# A minibinder for a DUF4352 domain-containing protein, mutation by mutation

The target is a DUF4352 domain-containing protein from Eubacteriales, and the binder is an 80-residue minibinder.

Target sequence: MKRTRTLCAALALTAAAALTACSMPGGSGSTAESGAPDSSAPDSSAPDSSTAEAPAESDPGETISSEDGYGEGRLGDTMQTYFFDYTVNSAYTCTEFAGTTPAEGSMFLVADVTVRNTDNRSIEMYDTDFQAQWGSDGEEDFRVPITYDTENQMDLPTLTDEQLPSTYTLAVDEERTGLLVYEVPAGFQDFSISYQEMFSDDSYGDTFFVFFTAEPQEGTDSGAPAAV

Starting binder sequence: MSDSTVKREIRHFVHKNEDELFELVKDDIRELARRDREEYPDAEDFPEGASLEAFMTMDFNAFLSRLIDELFERYREAAA

A model of the two together, with the target as the first chain:
């Protein structure tokens, strides 16, 4: 079986997934008009839709399968895909990772992810299949992990041994835990990580989203009041 | 169960077992691929090359797609 890297499909589904997260209290999705931030000022730092309180993790560790081509979970949920199960265990943001700083106006999103091969054969994993988006307003742009250079379309080495590499193989029933690191715009606390199934016959399968909040890493120093 | 849920389960089962399915049908796929390669020796419809293995890969993937569709159709007919 050959699995193809997925670099584009998750963006098409972001608006639906973001609306689902925002509409939890009401369910009808009228506040989910993601294409029109209705506050007269376009201010994403405090989206007024946040009055629909983001649900606290009340039941981490649920098992999520897709329904009608779509699966949605939170931190700690086991996302059941055709080839593997994956879990986003925790996430945080920071201004430095392994001695590297992001571009001005950006920060790192660091997610701890477990993947377990549920197929009946060895599988190859691609980090670019796990795409990050930010905010709660149906962001259409996305990032792949920093272990992939999108401009030159090539794999990059990890910065630490704790990161998942750009590609790796899992034997039957093997699981692996490691970090996926993304360079995202600064100023967000709400994120998603998505996965789009693609089969060997070039058909698309189901799409999965994990929605979560990520807090700044404890002890992260942005140089606020950097010594004069 | 919804039709989309049933088709998802059929698709999942077929792709999880595709190596075993290939072993069951590989001689038939090889013969089909030989015929297709002879019929399309310079086929532009197969841009990945004209090797027998390339034709076998394409023909087997087409077989998987048809198998999924046929199993789903049979399920719907039995459920009707």

Nothing here has been measured: the structures are predicted, and each verdict on binding is computed from how the interface looks in them.

## 1. H15F

What happens if a histidine facing an aromatic residue becomes aromatic and greasy itself? His15 sits on the binder's first helix, where it packs against the target's Phe199. The mutant replaces it with phenylalanine, which is larger and has no polar ring atoms.

Predicted affinity decreases, and the starting design remains the parent. The model doesn't settle on a placement for Phe15, so there are no new contacts to read. Phenylalanine against phenylalanine looks like a reasonable match on paper, and the contacts don't explain the loss.

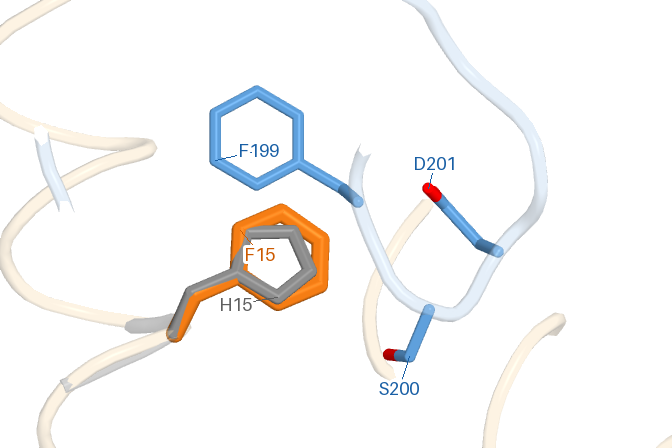
Close-up of H15F, with the old side chain in gray, the new one in orange and the target's Phe199, Ser200 and Asp201 in blue. Throughout, dashed lines are the polar contacts of just the one model drawn; some don't hold up in repeat predictions, and the text doesn't count them.

## 2. H15F + L64K

Does the same phenylalanine fare differently with a partner on the second helix? His15 again gives up its place against the target's Phe199. The added mutation is at Leu64, which only grazes the target's Ser200 and has nothing polar to offer it.

This time predicted affinity increases, and the double mutant becomes the new parent. The binder shifts on the target. Phe15 now packs on Phe199 and Asp201, while its backbone hydrogen-bonds to Arg121. Lys64 forms a hydrogen bond to Ser200, though Asn61 and Ser65 lose theirs to Ser200 and Asp201. Since H15F alone does worse, the lysine appears to matter here, probably because its long, charged side chain can bond where leucine can't.

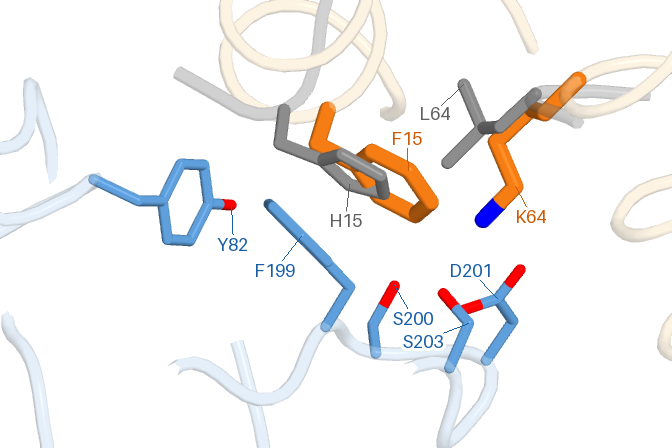
Close-up of H15F + L64K beside the target's Tyr82, Phe199, Ser200, Asp201 and Ser203.

## 3. R8H + R11H + F15Y

Can two arginines become histidines while Phe15 gains a hydroxyl? In the parent, Arg8 forms salt bridges with the target's Glu197 and Asp206 and hydrogen-bonds to Ser66 and the backbone of Gln80. Arg11 packs on Phe199 and bonds to the backbone of Tyr204. Phe15 covers Phe199 and Asp201.

Predicted affinity drops sharply, so the parent stays. None of the three new side chains has a position the model is sure of. A likely factor is charge: histidine is mostly neutral near physiological pH, which would weaken the pairing with Glu197 and Asp206. With three mutations made together, the share owed to Tyr15 is unknown.

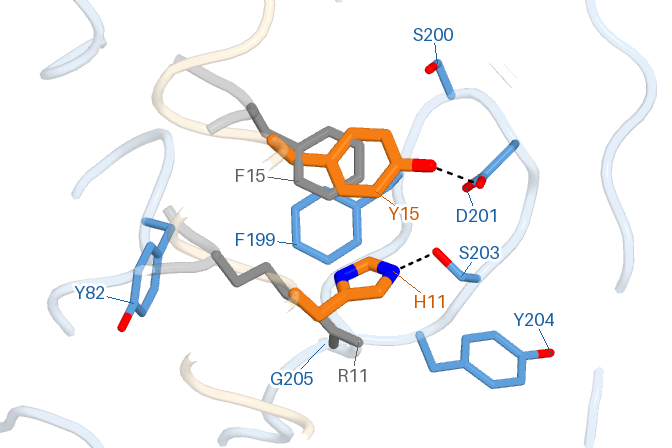
Close-up of F15Y and R11H, with the target's Tyr82, Phe199, Ser200, Asp201, Ser203, Tyr204 and Gly205.

## 4. H12L

Is a histidine or a leucine the better neighbor for two aromatic rings? His12 lies on the first helix, packed against the target's Tyr82 and Phe199. Leucine keeps some bulk but gives up the polar ring.

Predicted affinity increases, and H12L is carried forward in the new parent. Leu12 packs on the same two residues, Tyr82 and Phe199, so the change is in the kind of contact rather than its location. Leucine is the more hydrophobic side chain, which probably suits this aromatic surface better. As the only mutation made, it can take the credit.

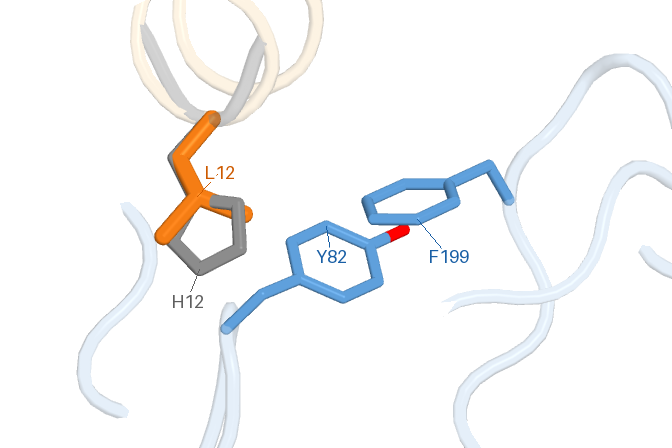
Close-up of H12L between the target's Tyr82 and Phe199.

## 5. F46Y

Does a hydroxyl matter on a residue that sits away from the target? Phe46 is in a loop and has no steady contact with the target. Tyrosine keeps the aromatic ring and adds one polar group.

Predicted affinity holds about level, and the parent is kept. Tyr46 has no steady target contact either. With nothing across from it to gain or lose, a flat result is what one would expect.

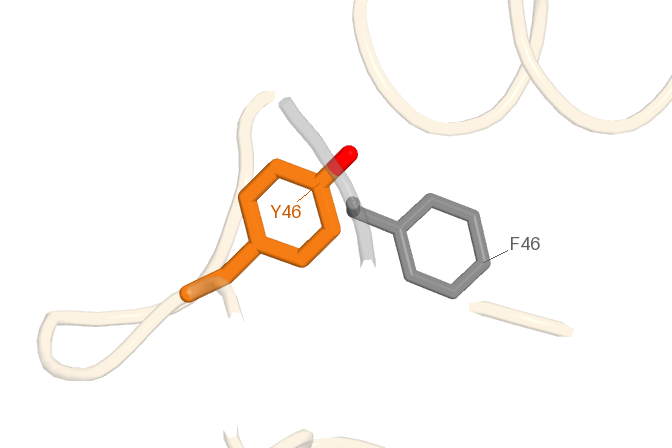
Close-up of F46Y, with no target residue close enough to be drawn.

## 6. T5H + K16D

What if a lysine at the interface has its charge reversed? Lys16 uses its side chain to hydrogen-bond to the backbone of the target's Thr118, and its own backbone bonds to Asn120. The mutant makes it aspartate. It also turns Thr5, which has no steady contact, into histidine.

There is a large decrease in predicted affinity, and the parent stands. Neither new residue is placed with confidence. Asp119 lies between the two target residues that Lys16 bonds to, so a plausible reason is that a second negative charge is unwelcome there. T5H came along too, so its effect can't be separated.

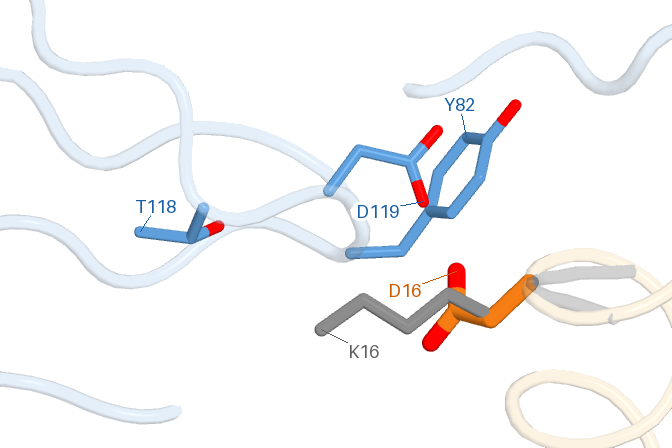
Close-up of K16D near the target's Tyr82, Thr118 and Asp119.

## 7. D3I + R11Q + F15E

Could polar side chains do the work of Arg11 and Phe15? Arg11 packs on the target's Phe199 and hydrogen-bonds to Ser203 and the backbone of Tyr204. Phe15 packs on Phe199 and Asp201. Asp3, which becomes isoleucine, has no steady contact.

Predicted affinity falls a long way, and the parent is unchanged. Yet the shifted pose has plenty of contacts. Glu15 packs on Phe83 and Phe199 and bonds to Ser200, Lys16 gains a salt bridge with Asp119, and Asn61 and Ser65 pick up hydrogen bonds. Gln11 keeps Phe199 and Ser203 but loses Tyr204. That lost bond may contribute, but the contacts don't account for so large a drop.

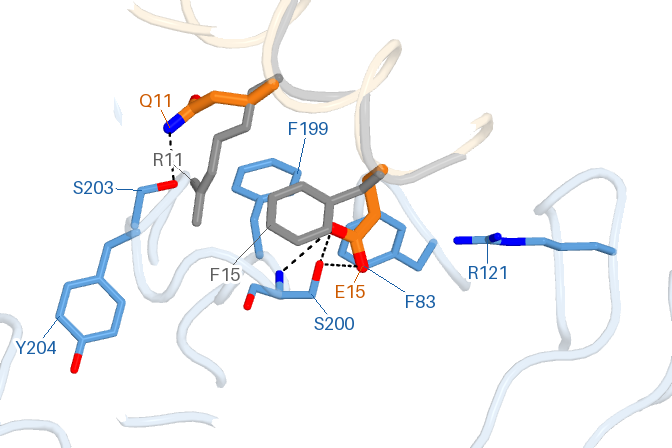
Close-up of F15E and R11Q, with the target's Phe83, Arg121, Phe199, Ser200, Ser203 and Tyr204.

## 8. S4E + K16E + F22Y

Would a longer acid serve at position 16? Glutamate comes closer to lysine's length than aspartate does, but it is still negative. Lys16 bonds to the backbone of the target's Thr118 and, through its own backbone, to Asn120. Ser4 and Phe22, changed at the same time, have no steady contacts.

Predicted affinity again decreases greatly, leaving the parent in place. All three new side chains lack a dependable position. The result fits the idea that negative charge is a poor match beside Asp119, whatever the side chain's length, although the other two mutations could also play a part.

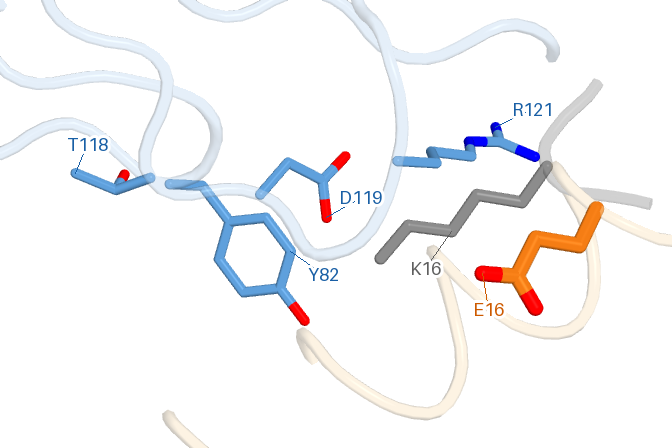
Close-up of K16E near the target's Tyr82, Thr118, Asp119 and Arg121.

## 9. T5M + F15N + E18I

What if the greasy residue turns polar and the charged one turns greasy? Phe15 packs on the target's Phe199 and Asp201. Glu18 packs on Arg121, forms a salt bridge with it and hydrogen-bonds to Ser200. Thr5 has no steady contact.

The mutant's predicted affinity is far lower, so the parent carries on. The model can't place Met5, Asn15 or Ile18 reliably. Isoleucine has no charge with which to answer Arg121, which is one likely cost, but the three mutations can't be told apart.

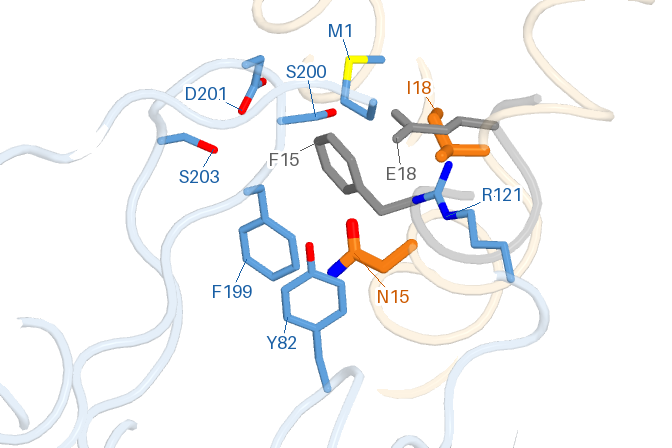
Close-up of F15N and E18I, with Arg121, Phe199, Ser200 and Asp201 among the target residues drawn.

## 10. R34E + F55Y

Do changes away from the interface register at all? Arg34 is on the first helix and Phe55 on the second, and neither has a steady contact with the target. One mutation reverses a charge, and the other adds a hydroxyl.

Predicted affinity is about the same, and the parent is retained. Glu34 and Tyr55 also stay clear of the target, which probably explains why so little changes.

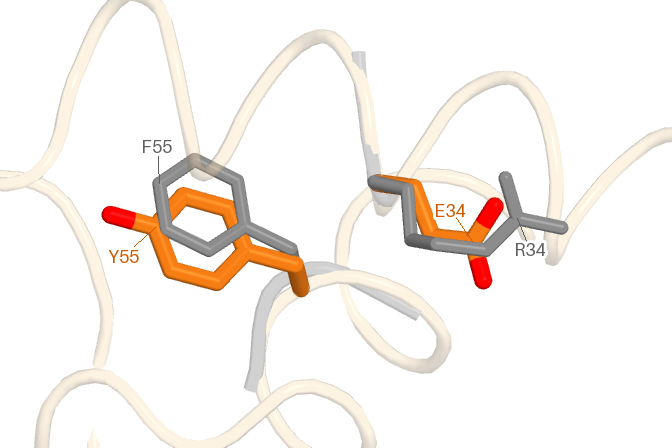
Close-up of R34E and F55Y, with no target residue close enough to be drawn.

## 11. S4G + F15M

Is any hydrophobic side chain good enough at position 15? Methionine is greasy like phenylalanine, but flexible and without a ring. Phe15 packs on the target's Phe199 and Asp201, with its backbone bonded to Arg121. Ser4, which becomes glycine, has no steady contact.

Predicted affinity decreases by a large margin, and the parent remains. Met15 does pack on Tyr82 and Phe199, but the contact with Asp201 and the backbone bond to Arg121 are gone. The missing aromatic ring may be part of the reason, though S4G could also contribute.

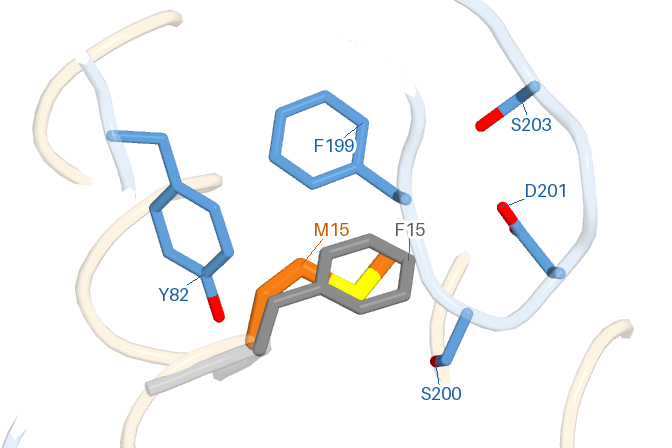
Close-up of F15M, with the target's Tyr82, Phe199, Ser200, Asp201 and Ser203.

## 12. N17A + R34E + F55Y

What does an alanine add to a pair already seen? R34E and F55Y return, now joined by N17A on the first helix. Asn17, like the other two, has no steady contact with the target.

Predicted affinity increases, and this triple mutant becomes the new parent. Ala17, Glu34 and Tyr55 still don't touch the target, although neighboring Lys16 now packs on Phe83. As the other two mutations made little difference on their own, the gain seems to depend on N17A. Alanine favors helices more than asparagine does, so a steadier helix is a possible reason.

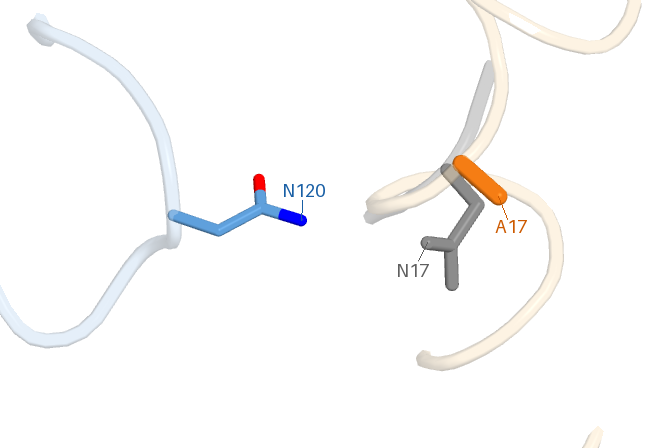
Close-up of N17A near the target's Asn120.

## 13. F15G + K16E + E18V

How much rests on three residues so close together? Phe15 packs on the target's Phe199 and Asp201. Lys16 bonds to the backbone of Tyr82 and packs on Phe83 and Asp119. Glu18 pairs with Arg121 and bonds to Ser200. The mutant leaves no side chain at 15, a reversed charge at 16 and a neutral one at 18.

Predicted affinity plunges, and the parent holds its place. No trustworthy position emerges for any of the three. Losing the ring and both charge matches at once probably hurts, but the mutant can't show which loss weighs most.

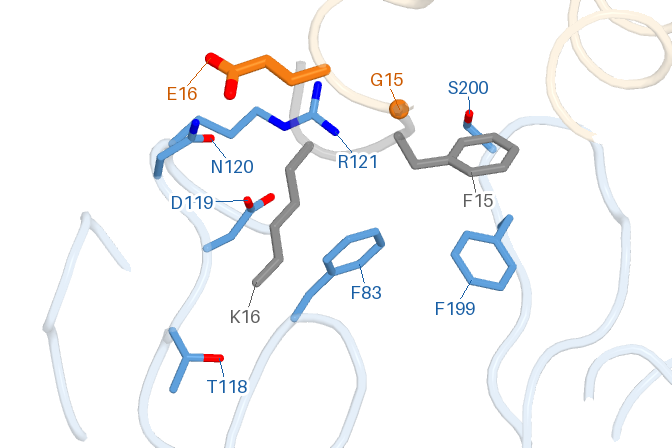
Close-up of K16E and F15G, with Phe83, Asp119, Arg121 and Phe199 among the target residues drawn.

## 14. F15E + E18D

Can an acid at 15 work if the one at 18 is shortened? Phe15 has its usual packing on the target's Phe199 and Asp201. Glu18 packs on Arg121, pairs with its charge and reaches Ser200. Aspartate keeps the charge on a shorter side chain.

Predicted affinity is much reduced, and the parent is kept. The pose shifts. Glu15 bonds to Ser200 and still packs on Phe199, but now sits close to Asp201, where like charges should repel. Asp18 keeps the salt bridge with Arg121 but loses Ser200. Elsewhere, Arg11 loses its bond to Tyr204, while Ser65 gains one to Asp201.

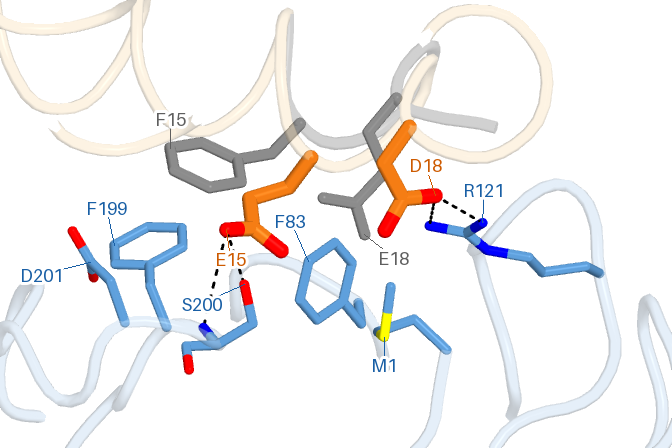
Close-up of F15E and E18D, with the target's Met1, Phe83, Arg121, Phe199, Ser200 and Asp201.

## 15. R8F + R11A

Can the two arginines give way to uncharged side chains? Arg8 forms salt bridges with the target's Glu197 and Asp206. Arg11 packs on Phe199 and hydrogen-bonds to Ser203 and the backbone of Tyr204. Phenylalanine and alanine can do neither kind of polar work with their side chains.

A steep decrease in predicted affinity follows, and the parent is not replaced. Phe8 and Ala11 both lack a clear placement. The likeliest cost is two acidic target residues left without their positive partner, though the pair of mutations doesn't separate Arg8 from Arg11.

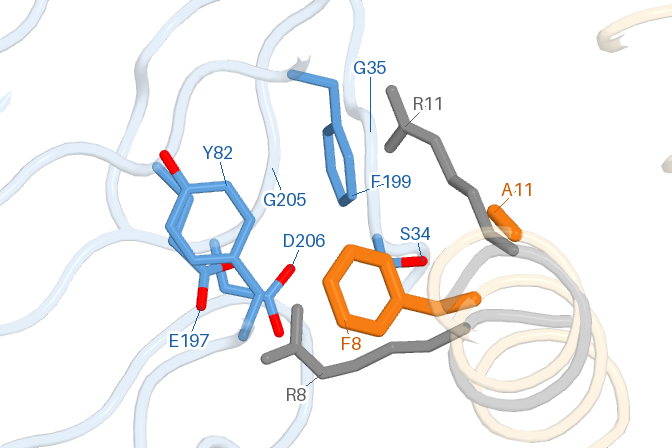
Close-up of R8F and R11A, with Tyr82, Glu197, Phe199 and Asp206 among the target residues drawn.

## The design that comes out ahead

The best design is the mutant from trial 12. Relative to the start it carries H12L + H15F + N17A + R34E + F55Y + L64K, and its predicted affinity is far higher.

Final binder sequence: MSDSTVKREIRLFVFKAEDELFELVKDDIRELAERDREEYPDAEDFPEGASLEAYMTMDFNAFKSRLIDELFERYREAAA

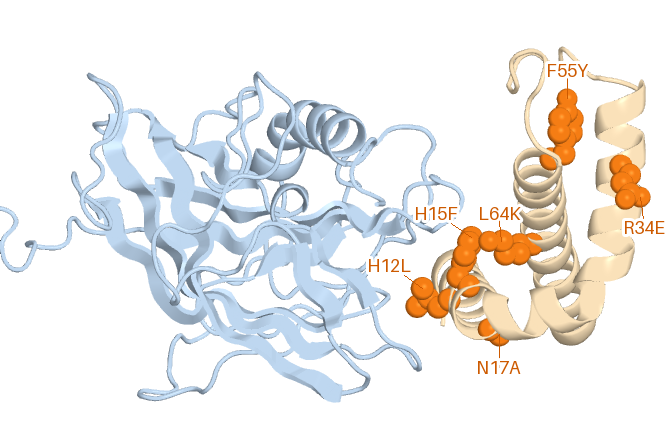
The whole final complex, with the target in pale blue, the binder in pale orange and the side chains that differ from the start as orange spheres.

## What this target wants from a binder

The predictions favor a first helix that alternates grease and charge. Leu12 and Phe15 cover the target's aromatic patch at Tyr82 and Phe199. Leucine at 12 is the clearest lesson, because it was tested alone. Phenylalanine at 15 helps only alongside Lys64; tyrosine, methionine, asparagine, glutamate and glycine all came with large losses, but always with other mutations.

Around that patch, charge should be complementary. Positive Arg8 suits Glu197 and Asp206, positive Lys16 suits the surroundings of Asp119, and negative Glu18 suits Arg121, as does Asp19, which was never varied. Arg11 adds packing on Phe199 and hydrogen bonds to Ser203 and Tyr204. Every replacement tried at 8, 11, 16 or 18 came with a large predicted loss, though never as a single mutation. On the second helix, Lys64 offers a hydrogen bond to Ser200.

The things to avoid are acids at 15 and 16, and neutral side chains in place of the charges at 8 and 18. Extra contacts are no guarantee either, since glutamate at 15 gained several in mutants that still fared far worse. Away from the interface, positions 34, 46 and 55 tolerate change, while N17A suggests that a residue can help without touching the target.